# Recognition of the acetylase RimI by a minibinder

A tryptophan, with its broad ring and single hydrogen-bond donor, stands out at this site on RimI, the bacterial enzyme that acetylates ribosomal protein S18.

Target: MNCKCRIFKNDDIVALNNLIAELGYNVDQKELEKNIHEIQMRGGAIFTAEVGNEVVGSVCAIIDVRLAEGVYAEIVSLVVSSNHRGKGFGKELVHAAECWAKNHVKKIRVRANVTRTAAHSFYDALGFKEDKEQKVFIKYM

Starting binder, 69 residues: NWDDFEEWLMKNGSYREISAFSIVYSRADEEGARAAAKLARESATEEFVRRFVEVLGPELGAIFLEALQ

Structure prediction before any mutation:
Amino acid sequence: MNCKCRIFKNDDIVALNNLIAELGYNVDQKELEKNIHEIQMRGGAIFTAEVGNEVVGSVCAIIDVRLAEGVYAEIVSLVVSSNHRGKGFGKELVHAAECWAKNHVKKIRVRANVTRTAAHSFYDALGFKEDKEQKVFIKYM
Amino acid sequence: NWDDFEEWLMKNGSYREISAFSIVYSRADEEGARAAAKLARESATEEFVRRFVEVLGPELGAIFLEALQ
Repeated sequence: MNCKCRIFKNDDIVALNNLIAELGYNVDQKELEKNIHEIQMRGGAIFTAEVGNEVVGSVCAIIDVRLAEGVYAEIVSLVVSSNHRGKGFGKELVHAAECWAKNHVKKIRVRANVTRTAAHSFYDALGFKEDKEQKVFIKYM
Repeated sequence: NWDDFEEWLMKNGSYREISAFSIVYSRADEEGARAAAKLARESATEEFVRRFVEVLGPELGAIFLEALQ
């Protein structure tokens, strides 16, 4: 595999925005910059996968804390460019997030929509085990 | 240099140390250095601090060290 996973740098912002757009999200670049800053200030991290000088994928992970469960790492975004899928880049990105978290947490979590069976198979192949299903309720303030 | 430090961090750094690096790596200014210090304060190793100050340079390194206390 000719991929290098590394820590996100500001020069990656356009490439990251394009990756997010491939998932069907249209995020203003200034808002994306703000969100990245907030993630970083709260101890989260973003890693990018690079082939040559091209960013082909990204993972975002945060540290979450629950009263009963304690401290977790959580993968909150994982994307690989459609032109580079099926080549192991997603696996390398998940590995980078795991290495980032491993010395301070005992568990890493990811949430996948119950309808995304390819994502379930992907995480299962990486050693994640299904834990639970939850309904998500939103109230706008 | 930043690349050598990043490589070392990917092998050896805690999540707080890596997050502190990534803040400054994305925005190398006084606010970034102070934010990095806040993240690193509880857990940064002497080796991390030495290497980070070296790549930050004298001005931002001094701000980081002051805020780390």

All structures and binding changes here are computed, and none is confirmed by measurement. Each variant is made from, and compared with, the best design so far, called the parent. Residues belong to the binder unless attributed to RimI.

## Mutations to Phe18, Tyr19 and Tyr22

This variant has phenylalanine in place of Ile18 and tyrosines in place of Ser19 and Ser22. Its predicted bond with RimI is weaker than the parent's. Neither design docks reliably, so contacts cannot explain why.

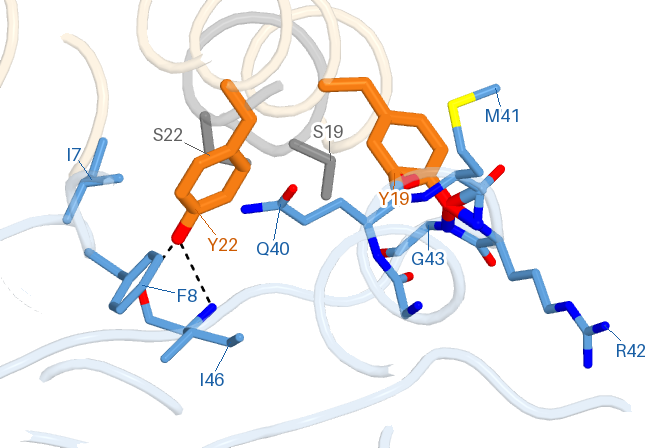
Tyr19 and Tyr22 near RimI Ile7, Gln40 and Gly43, with old side chains gray, new ones orange and target residues blue. Here and below, any dashes link polar atoms that lie close in one sampled model; the text follows the consensus of the predictions, so the two can differ.

## Glutamine in place of Ser22

Ser22, with no known partner, becomes a longer amide. The prediction flags little change in affinity. The binding position remains uncertain, and serine stays.

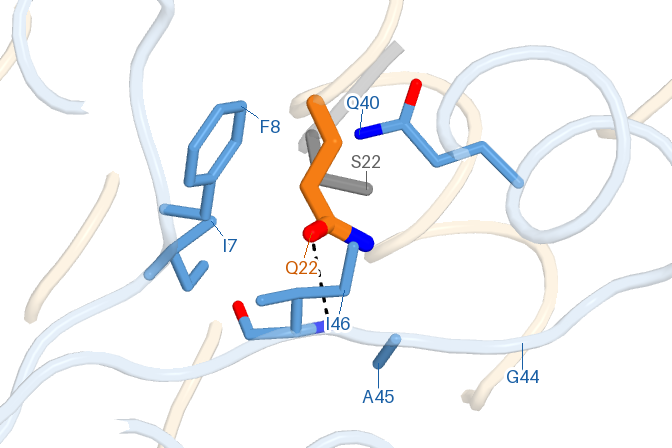
Glutamine in place of Ser22, near RimI Ile7, Gln40 and Ile46.

## Alanine in place of Glu6

Helix 1 gives up a glutamate whose contacts are unknown. With alanine in place, RimI is predicted to be engaged better, and this variant becomes the parent.

The binder now docks convincingly, although Ala6 only grazes RimI Ile7. The benefit may come from removing a flexible, charged group beside a hydrophobic one, or from steadying the helix.

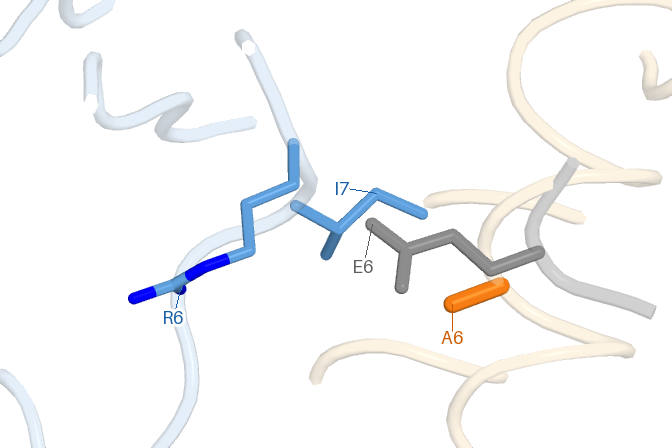
Alanine in place of Glu6, near RimI Arg6 and Ile7.

## Isoleucine in place of Phe21

The ring of Phe21, in helix 2, rests against RimI Ile7. In the isoleucine variant, the predicted bond is far weaker, and reliable docking is lost. Hydrophobicity alone seems insufficient: the shorter, branched side chain probably cannot cover the same surface.

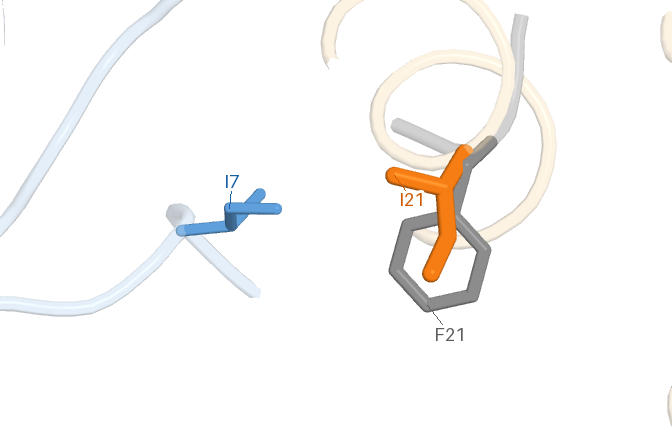
Isoleucine in place of Phe21, near RimI Ile7.

## Mutations to Thr15, Leu19 and Phe25

Threonine stands in place of Tyr15, leucine in place of Ser19 and phenylalanine in place of Tyr25. Tyr15 lies against RimI Ile63, Trp100 and His104, Ser19 hydrogen-bonds to the backbone of RimI Gly43 and Gly44, and Tyr25 covers RimI residues 7 to 9.

The prediction flags a large affinity loss, with no dependable docking. Losing the serine's hydrogen bonds is one possible cause.

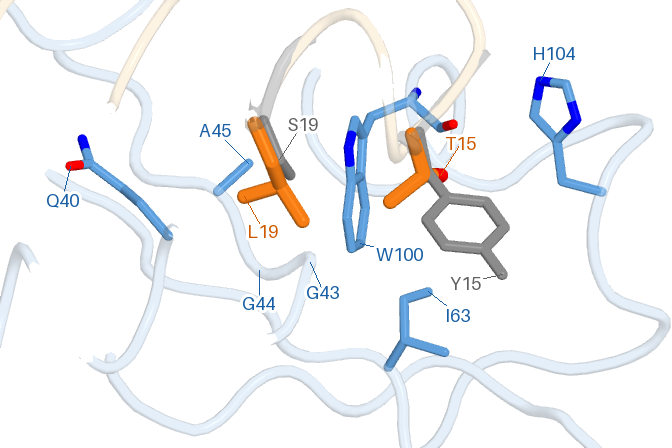
Leu19 and Thr15 overlaid on the parent's pose, near RimI Gly43, Trp100 and His104.

## Mutations to Thr14, Thr15, Phe22 and Tyr39

Threonines go in place of Ser14 and Tyr15, both near RimI His104, with phenylalanine in place of Ser22 and tyrosine in place of Leu39. Ser22 meets RimI Gln40, which Leu39 only brushes.

With these in place, predicted engagement is far worse. No clear complex emerges, perhaps because the added rings crowd the surface around RimI Gln40.

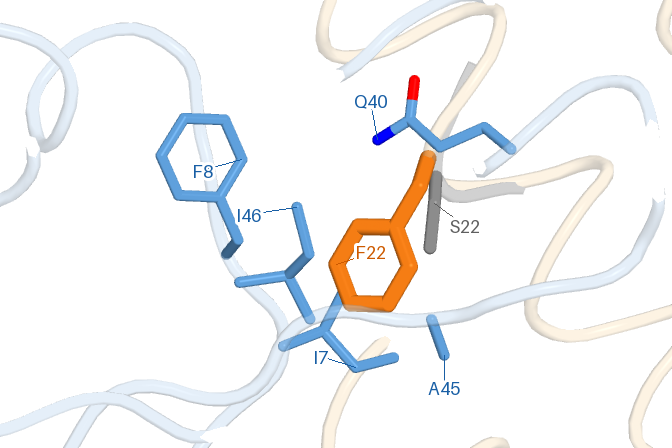
Phenylalanine in place of Ser22, overlaid on the parent's pose near RimI Ile7 and Gln40.

## Mutations to Trp7, Tyr10 and Phe35

This variant has tryptophan in place of Glu7, tyrosine in place of Met10 and phenylalanine in place of Ala35. Glu7 forms a salt bridge with RimI Lys4, Met10 nestles against RimI Arg6, Ile7 and Phe47, and Ala35 touches RimI Met41.

The predicted bond is far weaker, and docking becomes uncertain. Rigid rings may substitute poorly for a charge pair and two snug contacts.

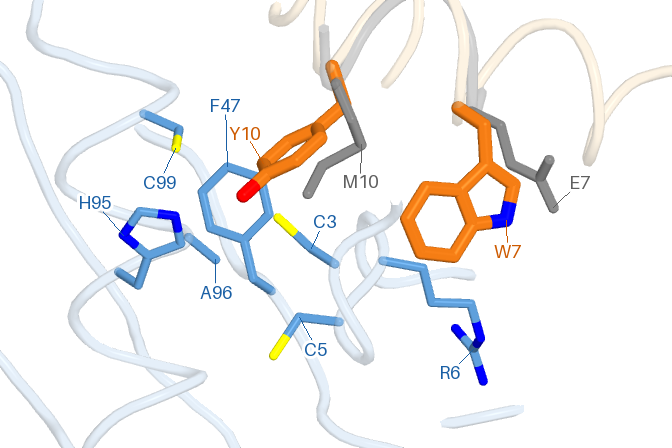
The mutations to Tyr10 and Trp7, near RimI Cys5, Arg6 and Phe47.

## Phenylalanine in place of Arg27

Arg27 sits in a loop, without lasting target contact. The prediction flags the mutation as roughly neutral for affinity. Phe27 reaches RimI Asn10, but this polar partner apparently offers a ring little, and the parent stays.

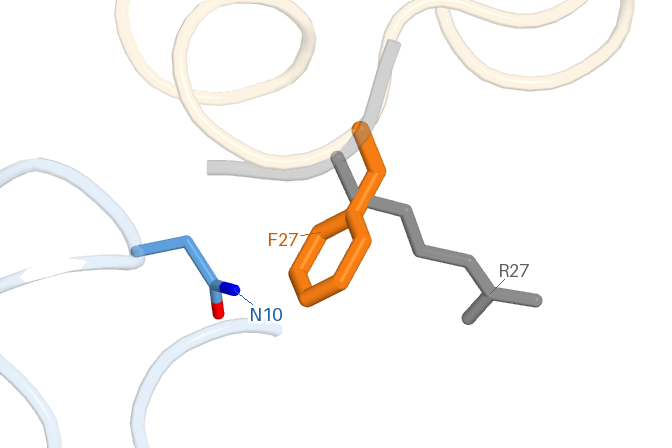
Phenylalanine in place of Arg27, near RimI Asn10.

## Mutations to Thr3, Gln14, Met15 and Trp23

Threonine goes in place of Asp3, glutamine in place of Ser14, methionine in place of Tyr15 and tryptophan in place of Ile23. Asp3 and Ser14 only skim the target, whereas Tyr15 leans on RimI Trp100 and Ile23 on RimI Gln40 and Met41.

With these in place, predicted engagement is worse. Without a trustworthy complex, the cause remains open.

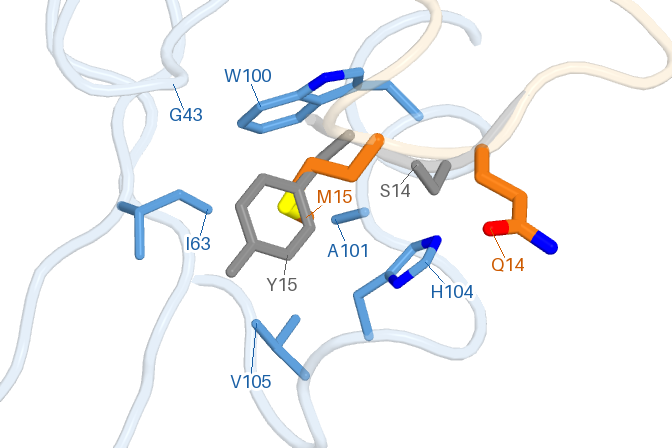
The mutations to Met15 and Gln14, near RimI Ile63, Trp100 and His104.

## Mutations to Ala15, Asn26 and Phe27

Alanine stands in place of Tyr15, asparagine in place of Ser26 and phenylalanine in place of Arg27. This removes the ring beside RimI Trp100 and a hydroxyl bonded to RimI Gln40. The predicted bond with the target is stronger, and all three mutations carry forward.

Ala15 meets RimI Trp100 and His104 and hydrogen-bonds to both through its backbone, while Ser19 gains a bond to that tryptophan. Asn26 lies along RimI residues 8 to 10, hydrogen-bonding with RimI Asn10. Since Phe27 alone is neutral, these new bonds plausibly explain the gain, though positions 15 and 26 are not tested separately.

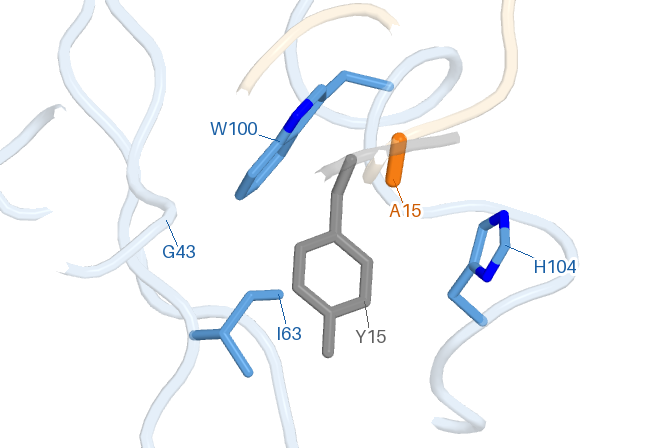
Alanine in place of Tyr15, near RimI Ile63, Trp100 and His104.

## Threonine in place of Ser22

Ser22, lying against RimI Gln40, gains a methyl group. The prediction flags a large affinity loss. Thr22 keeps that contact, but Tyr25 and Asn26 leave RimI Phe8, and Asn26 loses a hydrogen bond to RimI Asn10. Branching close to the backbone seems to displace the next helical turn.

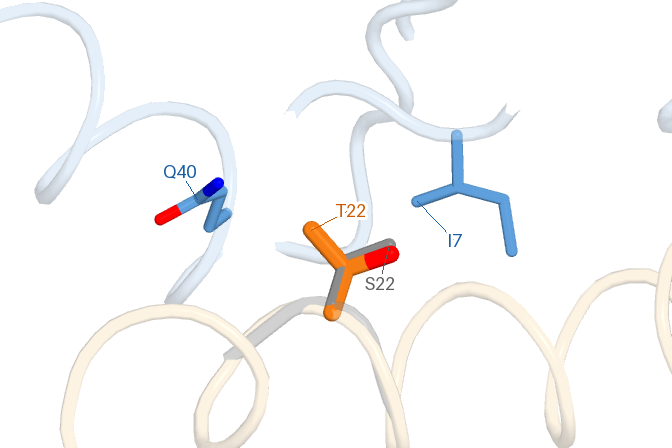
Threonine in place of Ser22, near RimI Ile7 and Gln40.

## Mutations to Phe9, Tyr10, His23 and Asn25

Phenylalanine goes in place of Leu9, tyrosine in place of Met10, histidine in place of Ile23 and asparagine in place of Tyr25. Ile23 contacts RimI Gln40 and Met41, and the others touch RimI Ile7, Leu9 only lightly.

With these in place, predicted engagement is far worse and docking unreliable, possibly because both patches lose their fit.

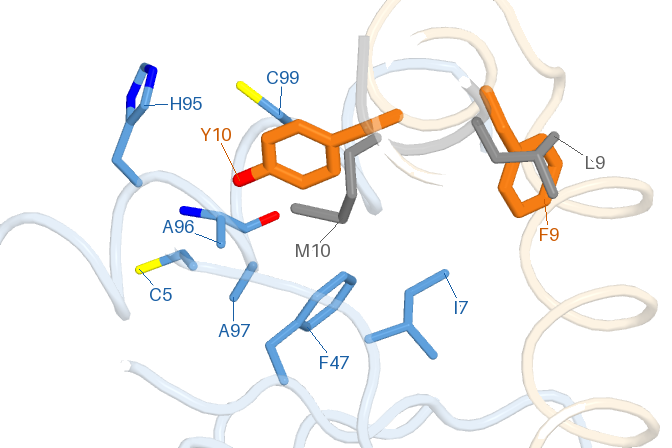
The mutations to Tyr10 and Phe9, near RimI Ile7, Phe47 and Ala96.

## Histidine in place of Ser22

A ring replaces the hydroxyl beside RimI Gln40. In this variant, the predicted bond is weaker. His22 touches RimI Ile7, Gln40, Ala45 and Phe47 and hydrogen-bonds to the backbone of RimI Ile46. However, Ile23 leaves RimI Gln40, and Tyr25 and Asn26 leave RimI Phe8. One residue's gains appear to cost its neighbours more.

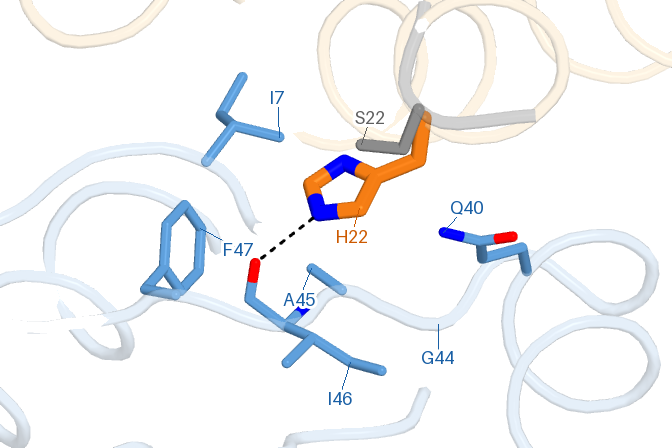
Histidine in place of Ser22, near RimI Gln40, Ile46 and Phe47.

## Mutations to Leu23, Ser32, Asp42 and Ile52

This variant has leucine in place of Ile23, serine in place of Gly32, aspartate in place of Glu42 and isoleucine in place of Phe52. Only Ile23 has steady partners, RimI Gln40 and Met41. The prediction flags a large affinity gain, and all four mutations carry forward.

Leu23 keeps those partners, Ser32 grazes RimI His37, and the other two make no lasting contact. Ser22 eases off RimI Gln40, Asn26 gains a hydrogen bond to the backbone of RimI Phe8, and Phe27 settles on RimI Glu33 and Ile36. Leucine and serine suit helices better than isoleucine and glycine, respectively, and may reseat the binder, but no single mutation can be credited.

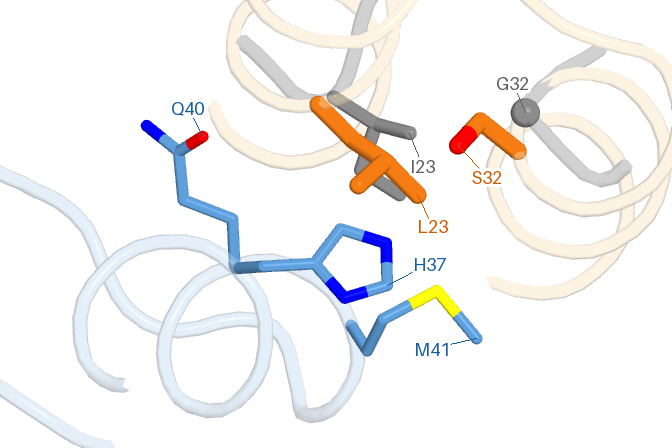
The mutations to Leu23 and Ser32, near RimI His37, Gln40 and Met41.

## Mutations to Glu6, Gln22, Arg27 and Met35

Glutamate goes in place of Ala6, glutamine in place of Ser22, arginine in place of Phe27 and methionine in place of Ala35. Ala6 and Ser22 brush RimI Ile7, Phe27 covers RimI Glu33, Ile36 and His37, and Ala35 meets RimI Met41.

With these in place, predicted engagement is far worse. Hydrogen bonds form to RimI His37 and the backbone of RimI Ile7 and Ile46, but Asp3 loses its salt bridge to RimI Lys9, and Tyr25 leaves RimI Ile7 and Phe8. The new bonds apparently cannot repay those losses.

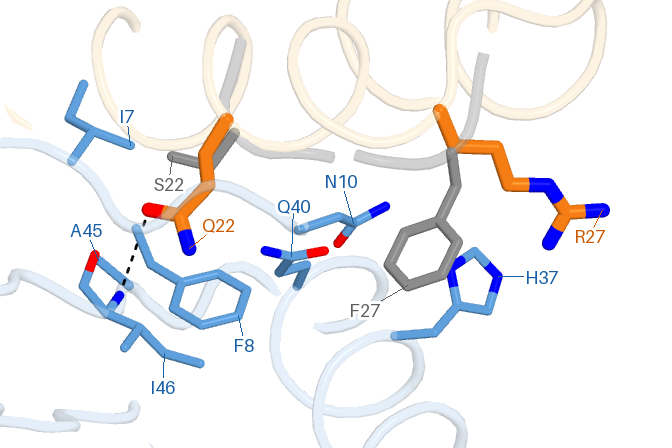
The mutations to Gln22 and Arg27, near RimI His37, Gln40 and Ile46.

## Mutations to Met19, Pro23, Asp27 and Asp31

Methionine stands in place of Ser19, proline in place of Leu23, and aspartates in place of Phe27 and Glu31. Ser19 bridges RimI Gly43 and Trp100, and the others line the RimI helix bearing His37 and Met41.

The predicted bond is far weaker, with no settled complex. Proline may distort helix 2, while methionine cannot replace serine's hydrogen bonds.

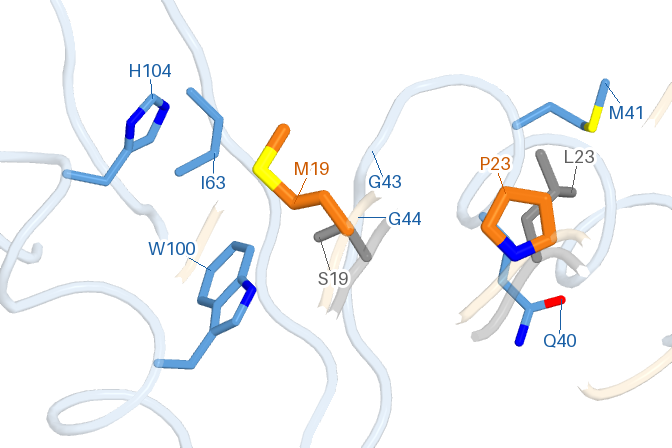
The mutations to Met19 and Pro23, near RimI Met41, Gly43 and Trp100.

## Mutations to Asn16, Val19, Gln27 and Val35

Asparagine goes in place of Arg16, glutamine in place of Phe27, and valines in place of Ser19 and Ala35. Arg16 hydrogen-bonds to RimI His104, and Ser19 to RimI Gly43 and Trp100. The prediction flags a large affinity loss.

Asn16 scarcely reaches the histidine, and Val19 touches serine's partners without bonding. Gln27 trades ring packing for a hydrogen bond to RimI His37, while Val35 still meets RimI Met41. The losses probably add up.

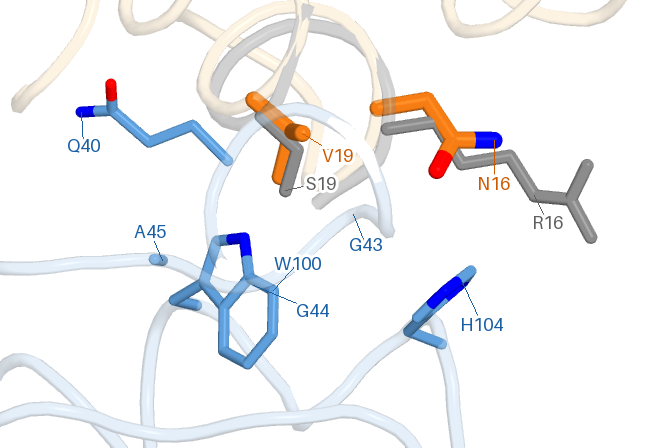
The mutations to Val19 and Asn16, near RimI Gly43, Trp100 and His104.

## Mutations to Tyr18, Val23 and Val26

Tyrosine stands in place of Ile18, which touches RimI Ile7, Phe47 and Trp100, and valines in place of Leu23 and Asn26, which both contact RimI Gln40.

With these in place, predicted engagement is far worse and docking uncertain. Valine cannot make asparagine's side-chain hydrogen bonds, and tyrosine may overfill the hydrophobic patch.

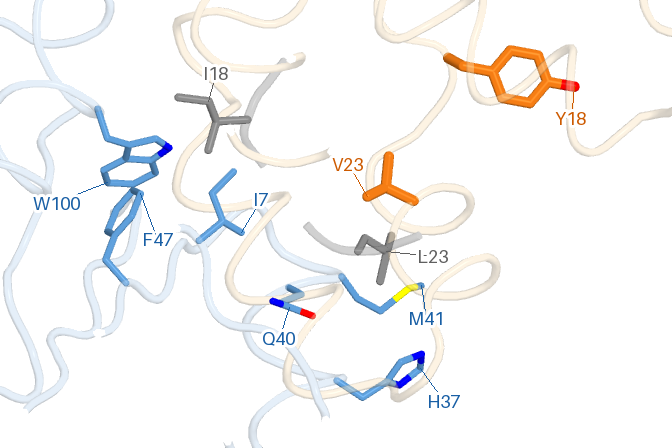
Tyr18 and Val23 overlaid on the parent's pose, near RimI Met41, Phe47 and Trp100.

## What RimI asks of a binder

The best design, predicted to bind far better than the start, carries Ala6, Ala15, Leu23, Asn26, Phe27, Ser32, Asp42 and Ile52.

Its sequence: NWDDFAEWLMKNGSAREISAFSLVYNFADEESARAAAKLARDSATEEFVRRIVEVLGPELGAIFLEALQ

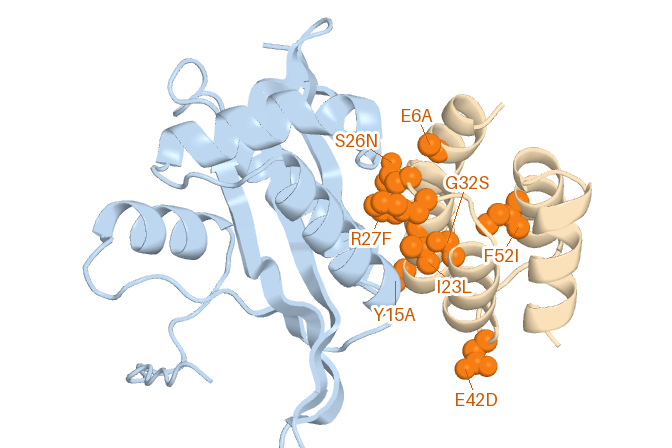
The final complex, with RimI pale blue, the binder pale orange and mutated side chains as orange spheres.

The predictions favor an interface carried by helix 2. Hydrophobic Ile18 and aromatic Phe21 and Tyr25 gather around RimI Ile7, joined by Met10 from helix 1. Leu23, Phe27 and small Ala35 cover the RimI helix bearing Met41. Hydrogen bonds come from a small hydroxyl at 19, an amide at 26, Arg16 and the backbone of Ala15. Acids at 3 and 7 pair with RimI lysines, while alanine is preferred at 6.

The predictions disfavor enlarging Ser22 in the docked binder or trading away the ring at 21. Less certainly, since these mutations come in groups, they disfavor nonpolar replacements at 19 or 26, tyrosine at 10 or 18, and proline in helix 2. Above all, they discourage new contacts that dislodge existing ones.